A tryptophan at the very end of the target chain marked one side of the site, which also took in several strands, a histidine-bearing loop and two helical glutamates. The target was a cupin type-2 domain-containing protein from an Acidobacteriota bacterium, and the binder was an antibody Fv. All structures were predicted, and each outcome came from comparing computed interface scores rather than from measurement.

Target sequence: MSAARLERWDPKDGPPTEKRMMGLMEAEGYEVAVYAYREGTAFPPHEHSQAKCDGVLEGVLRITVGSESWDLGAGDRLYLPAGARHSAQVVGAKTVVSLDGTRW

Starting Fv: VH: EVQLVQSGAEVKKPGESLKISCKGSGYDFTDYYIGWVRQMPGKGLEWMGIIRPKKSRTRYSPSFQGQVTISADKSISTAYLQWSSLKASDTAMYYCARMTSSYEIFDFWGQGTLVTVSS VL: DIQMTQSPSSLSASVGDRVTITCRASQSIIIALNWYQQKPGKAPKLLIYAADNLQSGVPSRFSGSGSGTDFTLTISSLQPEDFATYYCQQNHNFRGTFGQGTKVEVK

Binder residues are labelled heavy or light and numbered sequentially along each chain, not by an antibody scheme. Each step was made on the template, meaning the best design up to that point.

## Step 1: heavy Tyr33

Heavy Tyr33 to Val scored far below the template. The CDR-H1 tyrosine had hydrogen-bonded to target Glu31, and the variant could not be placed reliably on the target. Valine is short and has no hydroxyl, so losing that bond was a plausible cause.

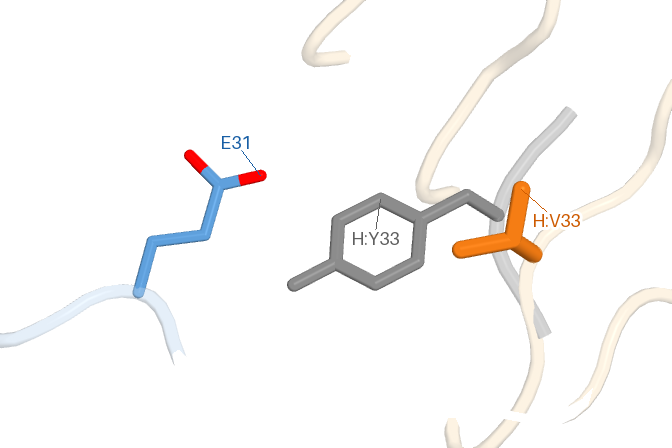
Heavy Tyr33 to Val beside target Glu31, with the old side chain in gray, the new one in orange and the target in blue. Only one of the repeated predictions is pictured each time, with dashes for its possible hydrogen bonds; the text counts only contacts that most of the models share.

## Step 2: heavy Tyr103 and light Asn93

Heavy Tyr103 to Arg, together with light Asn93 to His, also scored far below the template. The CDR-H3 tyrosine had paired backbone to backbone with target Val34, lain against Tyr35 and hydrogen-bonded to the Ala36 backbone. The CDR-L3 asparagine had hydrogen-bonded to target Lys52 and Thr102. No trustworthy complex emerged, and the two effects could not be separated.

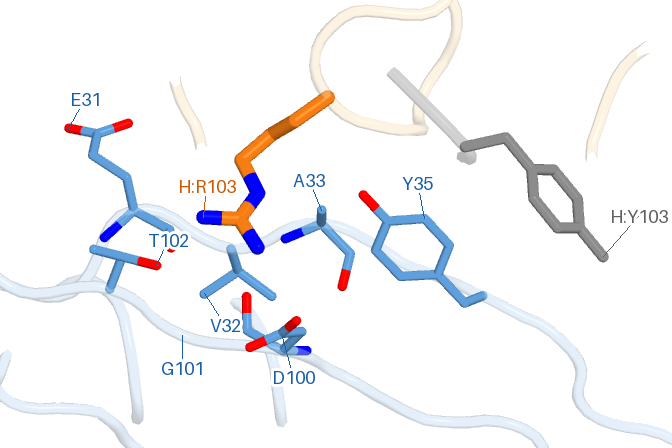
Heavy Tyr103 to Arg, overlaid on the template's pose near target Glu31 to Ala33, Tyr35 and Asp100 to Thr102.

## Step 3: heavy Tyr103 and light Ile30

Pairing heavy Tyr103 to Met with light Ile30 to Phe put the score far below the template's. Methionine removed the ring that had met target Tyr35, while phenylalanine enlarged a CDR-L1 side chain already resting on target Phe43. The binding mode became uncertain, and either substitution could have been responsible.

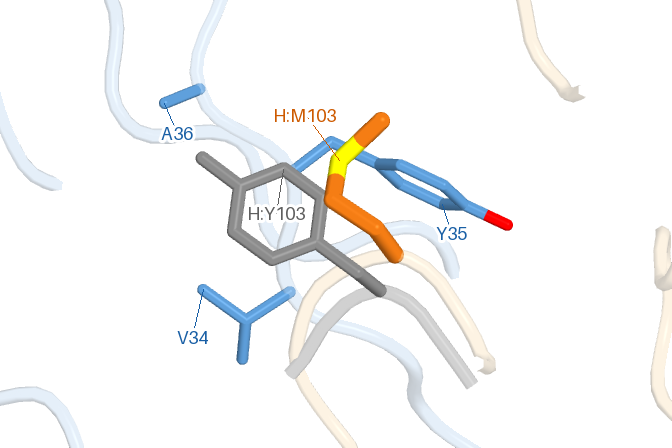
Heavy Tyr103 to Met with target Val34, Tyr35 and Ala36.

## Step 4: heavy Ser102

Heavy Ser102 to Pro scored far below the template. The serine had only grazed target Val34, but both its CDR-H3 neighbours made backbone hydrogen bonds to that residue. Proline restricts the backbone and may have distorted this pairing, although the prediction was too uncertain to show it.

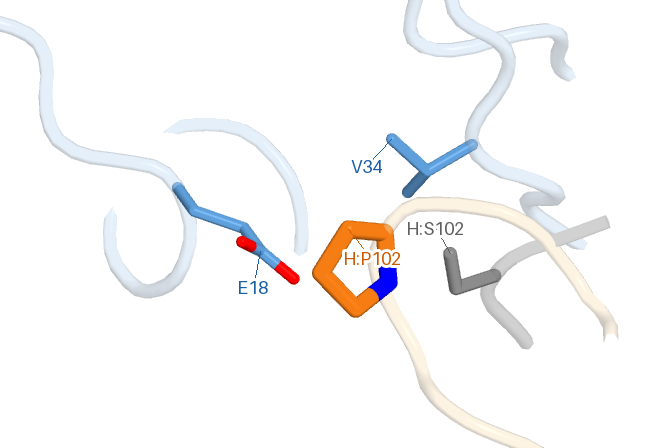
Heavy Ser102 to Pro with target Glu18 and Val34.

## Step 5: heavy Ser102

With heavy Ser102 to Asp, the score again fell far below the template's. Serine's faint contact with target Val34 offered little to lose, yet the variant had no dependable pose. A carboxylate may have been unwelcome near the target's nonpolar Val34 and acidic Glu18.

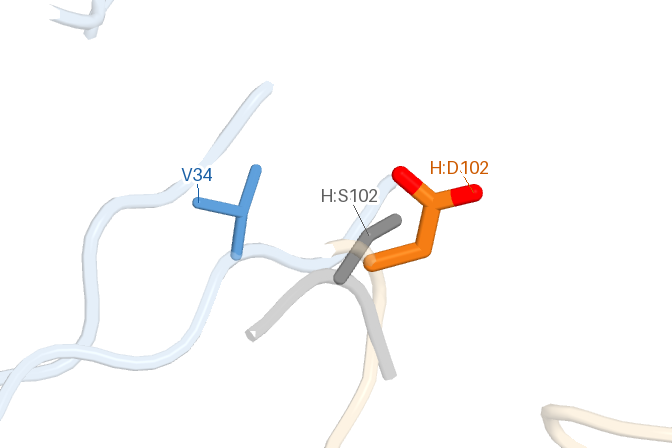
Heavy Ser102 to Asp, overlaid on the template's pose beside target Val34.

## Step 6: heavy Tyr103

Heavy Tyr103 to Asn scored far below the template. No convincing complex replaced the one in which tyrosine had engaged target Val34, Tyr35 and Ala36. Asparagine can form hydrogen bonds, but probably lacked the reach and packing surface needed along this strand.

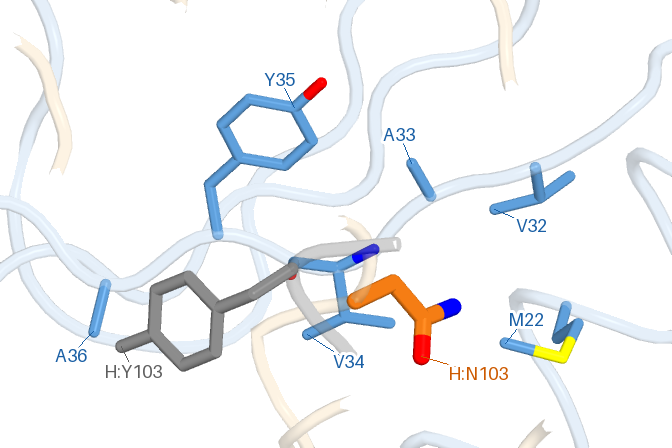
Heavy Tyr103 to Asn with target Met22 and the stretch from Val32 to Ala36.

## Step 7: heavy Glu104

Heavy Glu104 to Asn scored above the template and was carried forward. The CDR-H3 glutamate had rested on target Ala33 and hydrogen-bonded to Tyr35, whereas asparagine only brushed both. Meanwhile, light Ala32 came to lie against target Tyr35. A shorter, neutral side chain may have spared the cost of burying a charge and let the light chain settle closer.

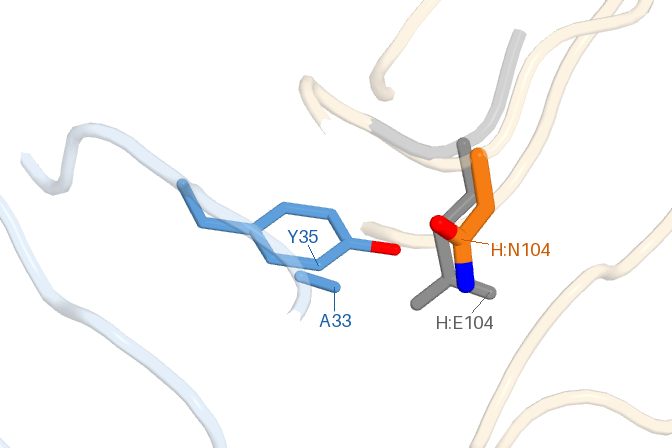
Heavy Glu104 to Asn with target Ala33 and Tyr35.

## Step 8: heavy Tyr103

Heavy Tyr103 to Leu scored far below the new template. Leucine offered nonpolar bulk, but no ring for target Tyr35 and no hydroxyl for the Ala36 backbone. The Fv's placement became unreliable, suggesting that hydrophobicity alone was insufficient.

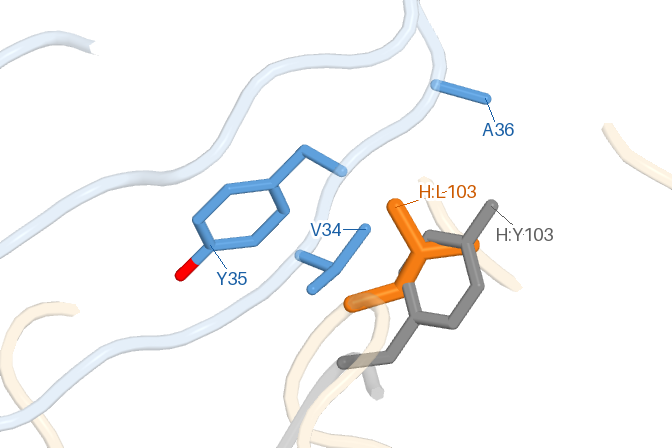
Heavy Tyr103 to Leu with target Val34, Tyr35 and Ala36.

## Step 9: heavy Tyr103

Heavy Tyr103 to Phe left the score far below the template's. Phenylalanine kept the ring that had met target Tyr35, yet gave no credible pose. Only the hydroxyl had been removed, which implicated either its bond to the target Ala36 backbone or its polarity more generally.

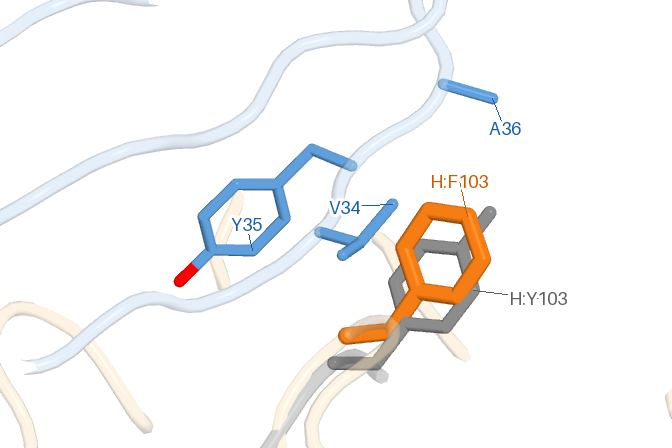
Heavy Tyr103 to Phe with target Val34, Tyr35 and Ala36.

## Step 10: heavy Tyr33 and Arg59

The combination of heavy Tyr33 to Gly and heavy Arg59 to Tyr scored far below the template. Heavy Tyr33 had hydrogen-bonded to target Glu31, and the CDR-H2 arginine had leaned on the terminal target Trp104. The new contacts could not be established. Losing heavy Tyr33 echoed step 1, but the arginine's share remained unknown.

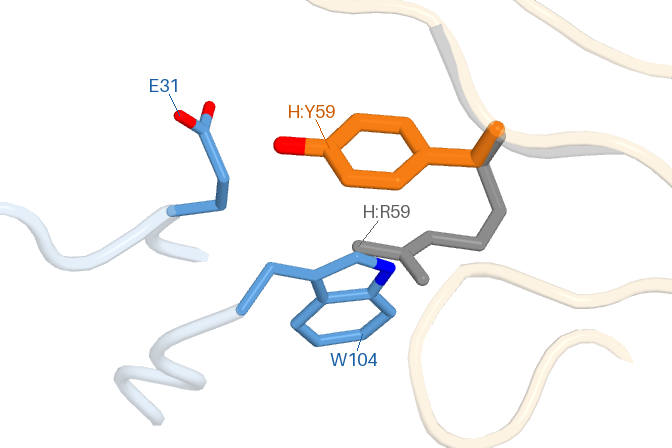
Heavy Arg59 to Tyr, overlaid on the template's pose near target Glu31 and Trp104.

## Step 11: heavy Tyr103

Heavy Tyr103 to Lys scored far below the template. The contacts with target Val34, Tyr35 and Ala36 gave way to an ill-defined complex. Lysine has length and a polar tip, but a flexible, charged chain apparently could not stand in for a rigid ring bearing a hydroxyl.

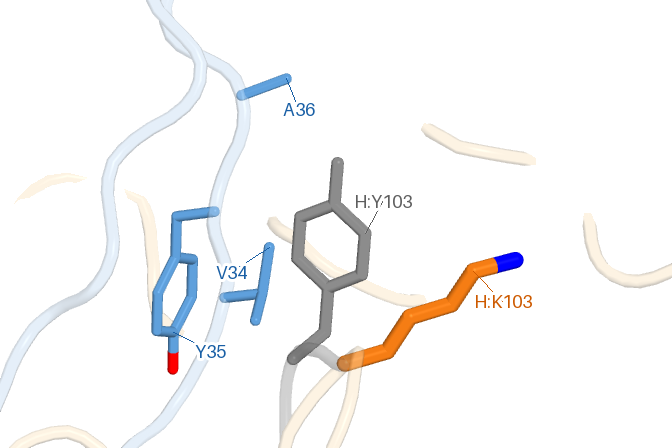
Heavy Tyr103 to Lys, overlaid on the template's pose near target Val34, Tyr35 and Ala36.

## Step 12: heavy Arg52

Heavy Arg52 to Tyr scored about level with the template and was not kept. The CDR-H2 arginine's salt bridge to target Glu26 became a hydrogen bond and packing against the same residue. Heavy Lys54 took over the salt bridge, while light His92 lost its packing against target His48. The gains and losses seemed to cancel.

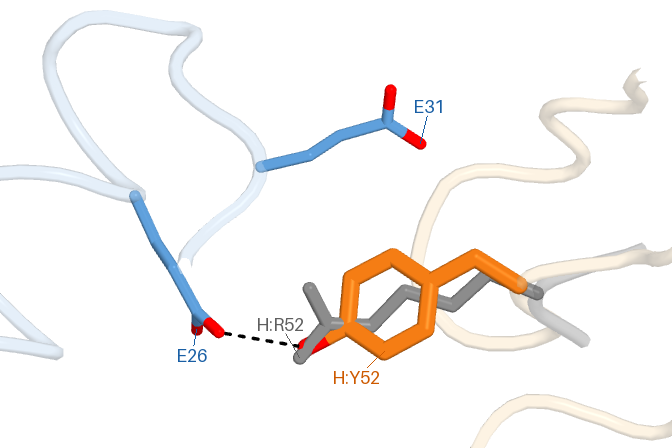
Heavy Arg52 to Tyr with target Glu26 and Glu31.

## Step 13: light Phe94

Light Phe94 to Tyr scored below the template. The CDR-L3 phenylalanine had covered target Glu31, Val32 and Ala33. Tyrosine still met Glu31, but traded the other packing for contact with target Trp104 and a hydrogen bond to the Ala33 backbone.

Nearby, light His92 stopped packing against target His48, and light Asn93 lost its hydrogen bonds to target His48 and Lys52. Accommodating the hydroxyl may have shifted the loop at its neighbours' expense.

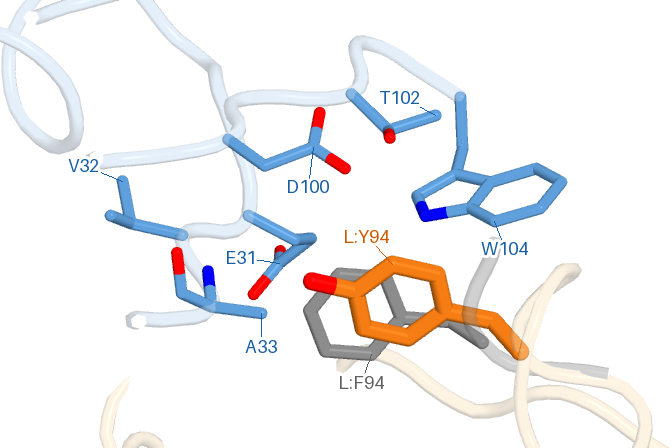
Light Phe94 to Tyr with target Glu31, Val32, Ala33, Asp100, Thr102 and Trp104.

## Step 14: heavy Ser102

Heavy Ser102 to Tyr scored far above the template, and this variant replaced it. Where serine had scarcely reached target Val34, tyrosine packed against both Val34 and Glu18 and hydrogen-bonded to the glutamate. A long, neutral ring with a donor at its tip appeared to span the space between strand and helix, as proline and aspartate could not.

Elsewhere, light Ile30 gained packing against target His46 and His48, and light His92 gained a hydrogen bond to His48. Heavy Arg57 lost its salt bridge to target Glu31, and light Asn93 lost its bonds to target His48 and Lys52. Those two bonds had also disappeared in step 13, so their loss alone was unlikely to explain that result.

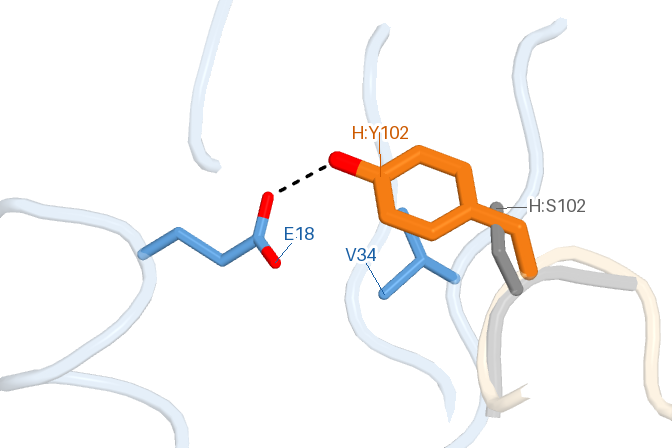
Heavy Ser102 to Tyr with target Glu18 and Val34.

## Step 15: light Ala32 and His92

Light Ala32 to Gly with light His92 to Tyr lifted the score above the template's, and both were kept. The CDR-L3 histidine had hydrogen-bonded to target His48 and Lys52 and rested on His48. Tyrosine nestled among target Tyr35, His48, Lys52 and Asp100, hydrogen-bonding to the last two.

In CDR-L1, glycine gave up most of alanine's contact with target Tyr35, perhaps making room for the larger ring, though neither substitution was tested alone. Light Ile30 also gained contact with target Tyr37. Heavy Tyr103 lost its bond to the target Ala36 backbone, so that bond seemed an incomplete explanation for step 9.

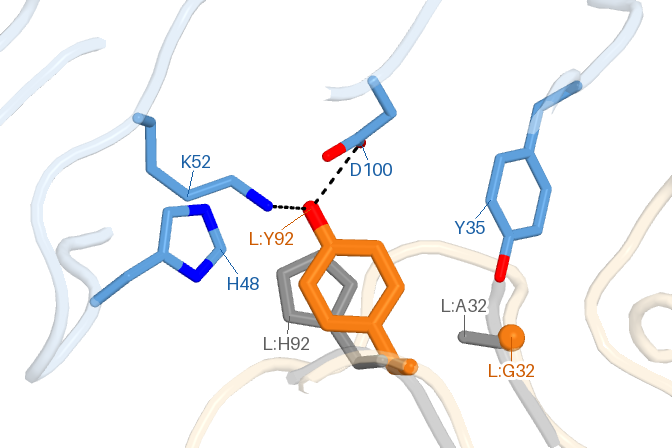
Light His92 to Tyr and light Ala32 to Gly with target Tyr35, His48, Lys52 and Asp100.

## Step 16: heavy Tyr102

Heavy Tyr102 to Gly scored far below the template, so the tyrosine stayed. Glycine lost the hydrogen bond and packing at target Glu18 and only skimmed Val34. This mirrored step 14 and supported the inference that the tyrosine side chain had supplied that gain.

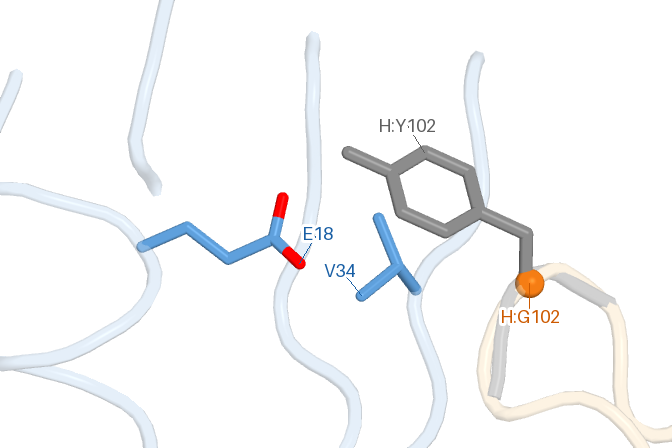
Heavy Tyr102 to Gly with target Glu18 and Val34.

## The resulting design

The best design came from step 15 and scored far above the starting Fv, with a confidently predicted interface. It carried heavy Ser102 to Tyr, heavy Glu104 to Asn, light Ala32 to Gly and light His92 to Tyr.

Final Fv: VH: EVQLVQSGAEVKKPGESLKISCKGSGYDFTDYYIGWVRQMPGKGLEWMGIIRPKKSRTRYSPSFQGQVTISADKSISTAYLQWSSLKASDTAMYYCARMTSYYNIFDFWGQGTLVTVSS VL: DIQMTQSPSSLSASVGDRVTITCRASQSIIIGLNWYQQKPGKAPKLLIYAADNLQSGVPSRFSGSGSGTDFTLTISSLQPEDFATYYCQQNYNFRGTFGQGTKVEVK

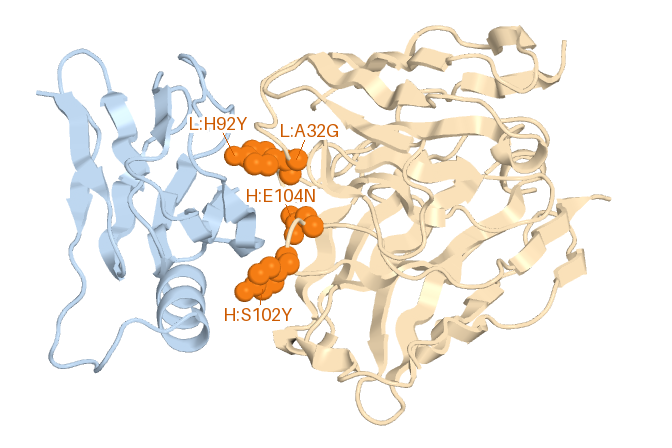
The whole final complex, with the target in pale blue, the binder in pale orange and the side chains that differ from the start as orange spheres.

## What the predictions favored

The predictions favored a CDR-H3 that paired with the target Val34 backbone through heavy Ser101 and Tyr103. Between them, heavy position 102 did best as a tyrosine reaching target Glu18. Heavy Tyr103, against target Tyr35, accepted none of the replacements tried, and neutral asparagine was preferred to glutamate at heavy position 104.

On the light chain, the favored arrangement combined Gly32 with a Tyr92 that hydrogen-bonded to target Lys52 and Asp100. Nonpolar light Ile30 and Ile31 covered target Tyr37 and Phe43, and light Phe94 lay along target Glu31 to Ala33. Charged target residues had polar partners: heavy Tyr33 and Arg59 for Glu31, light Asp52 for Arg38, and heavy Arg52 for Glu26, where tyrosine served about equally well.

The predictions argued against small side chains, proline or aspartate at heavy position 102, against shrinking heavy Tyr33, and against adding a hydroxyl to light Phe94 or removing one from heavy Tyr103.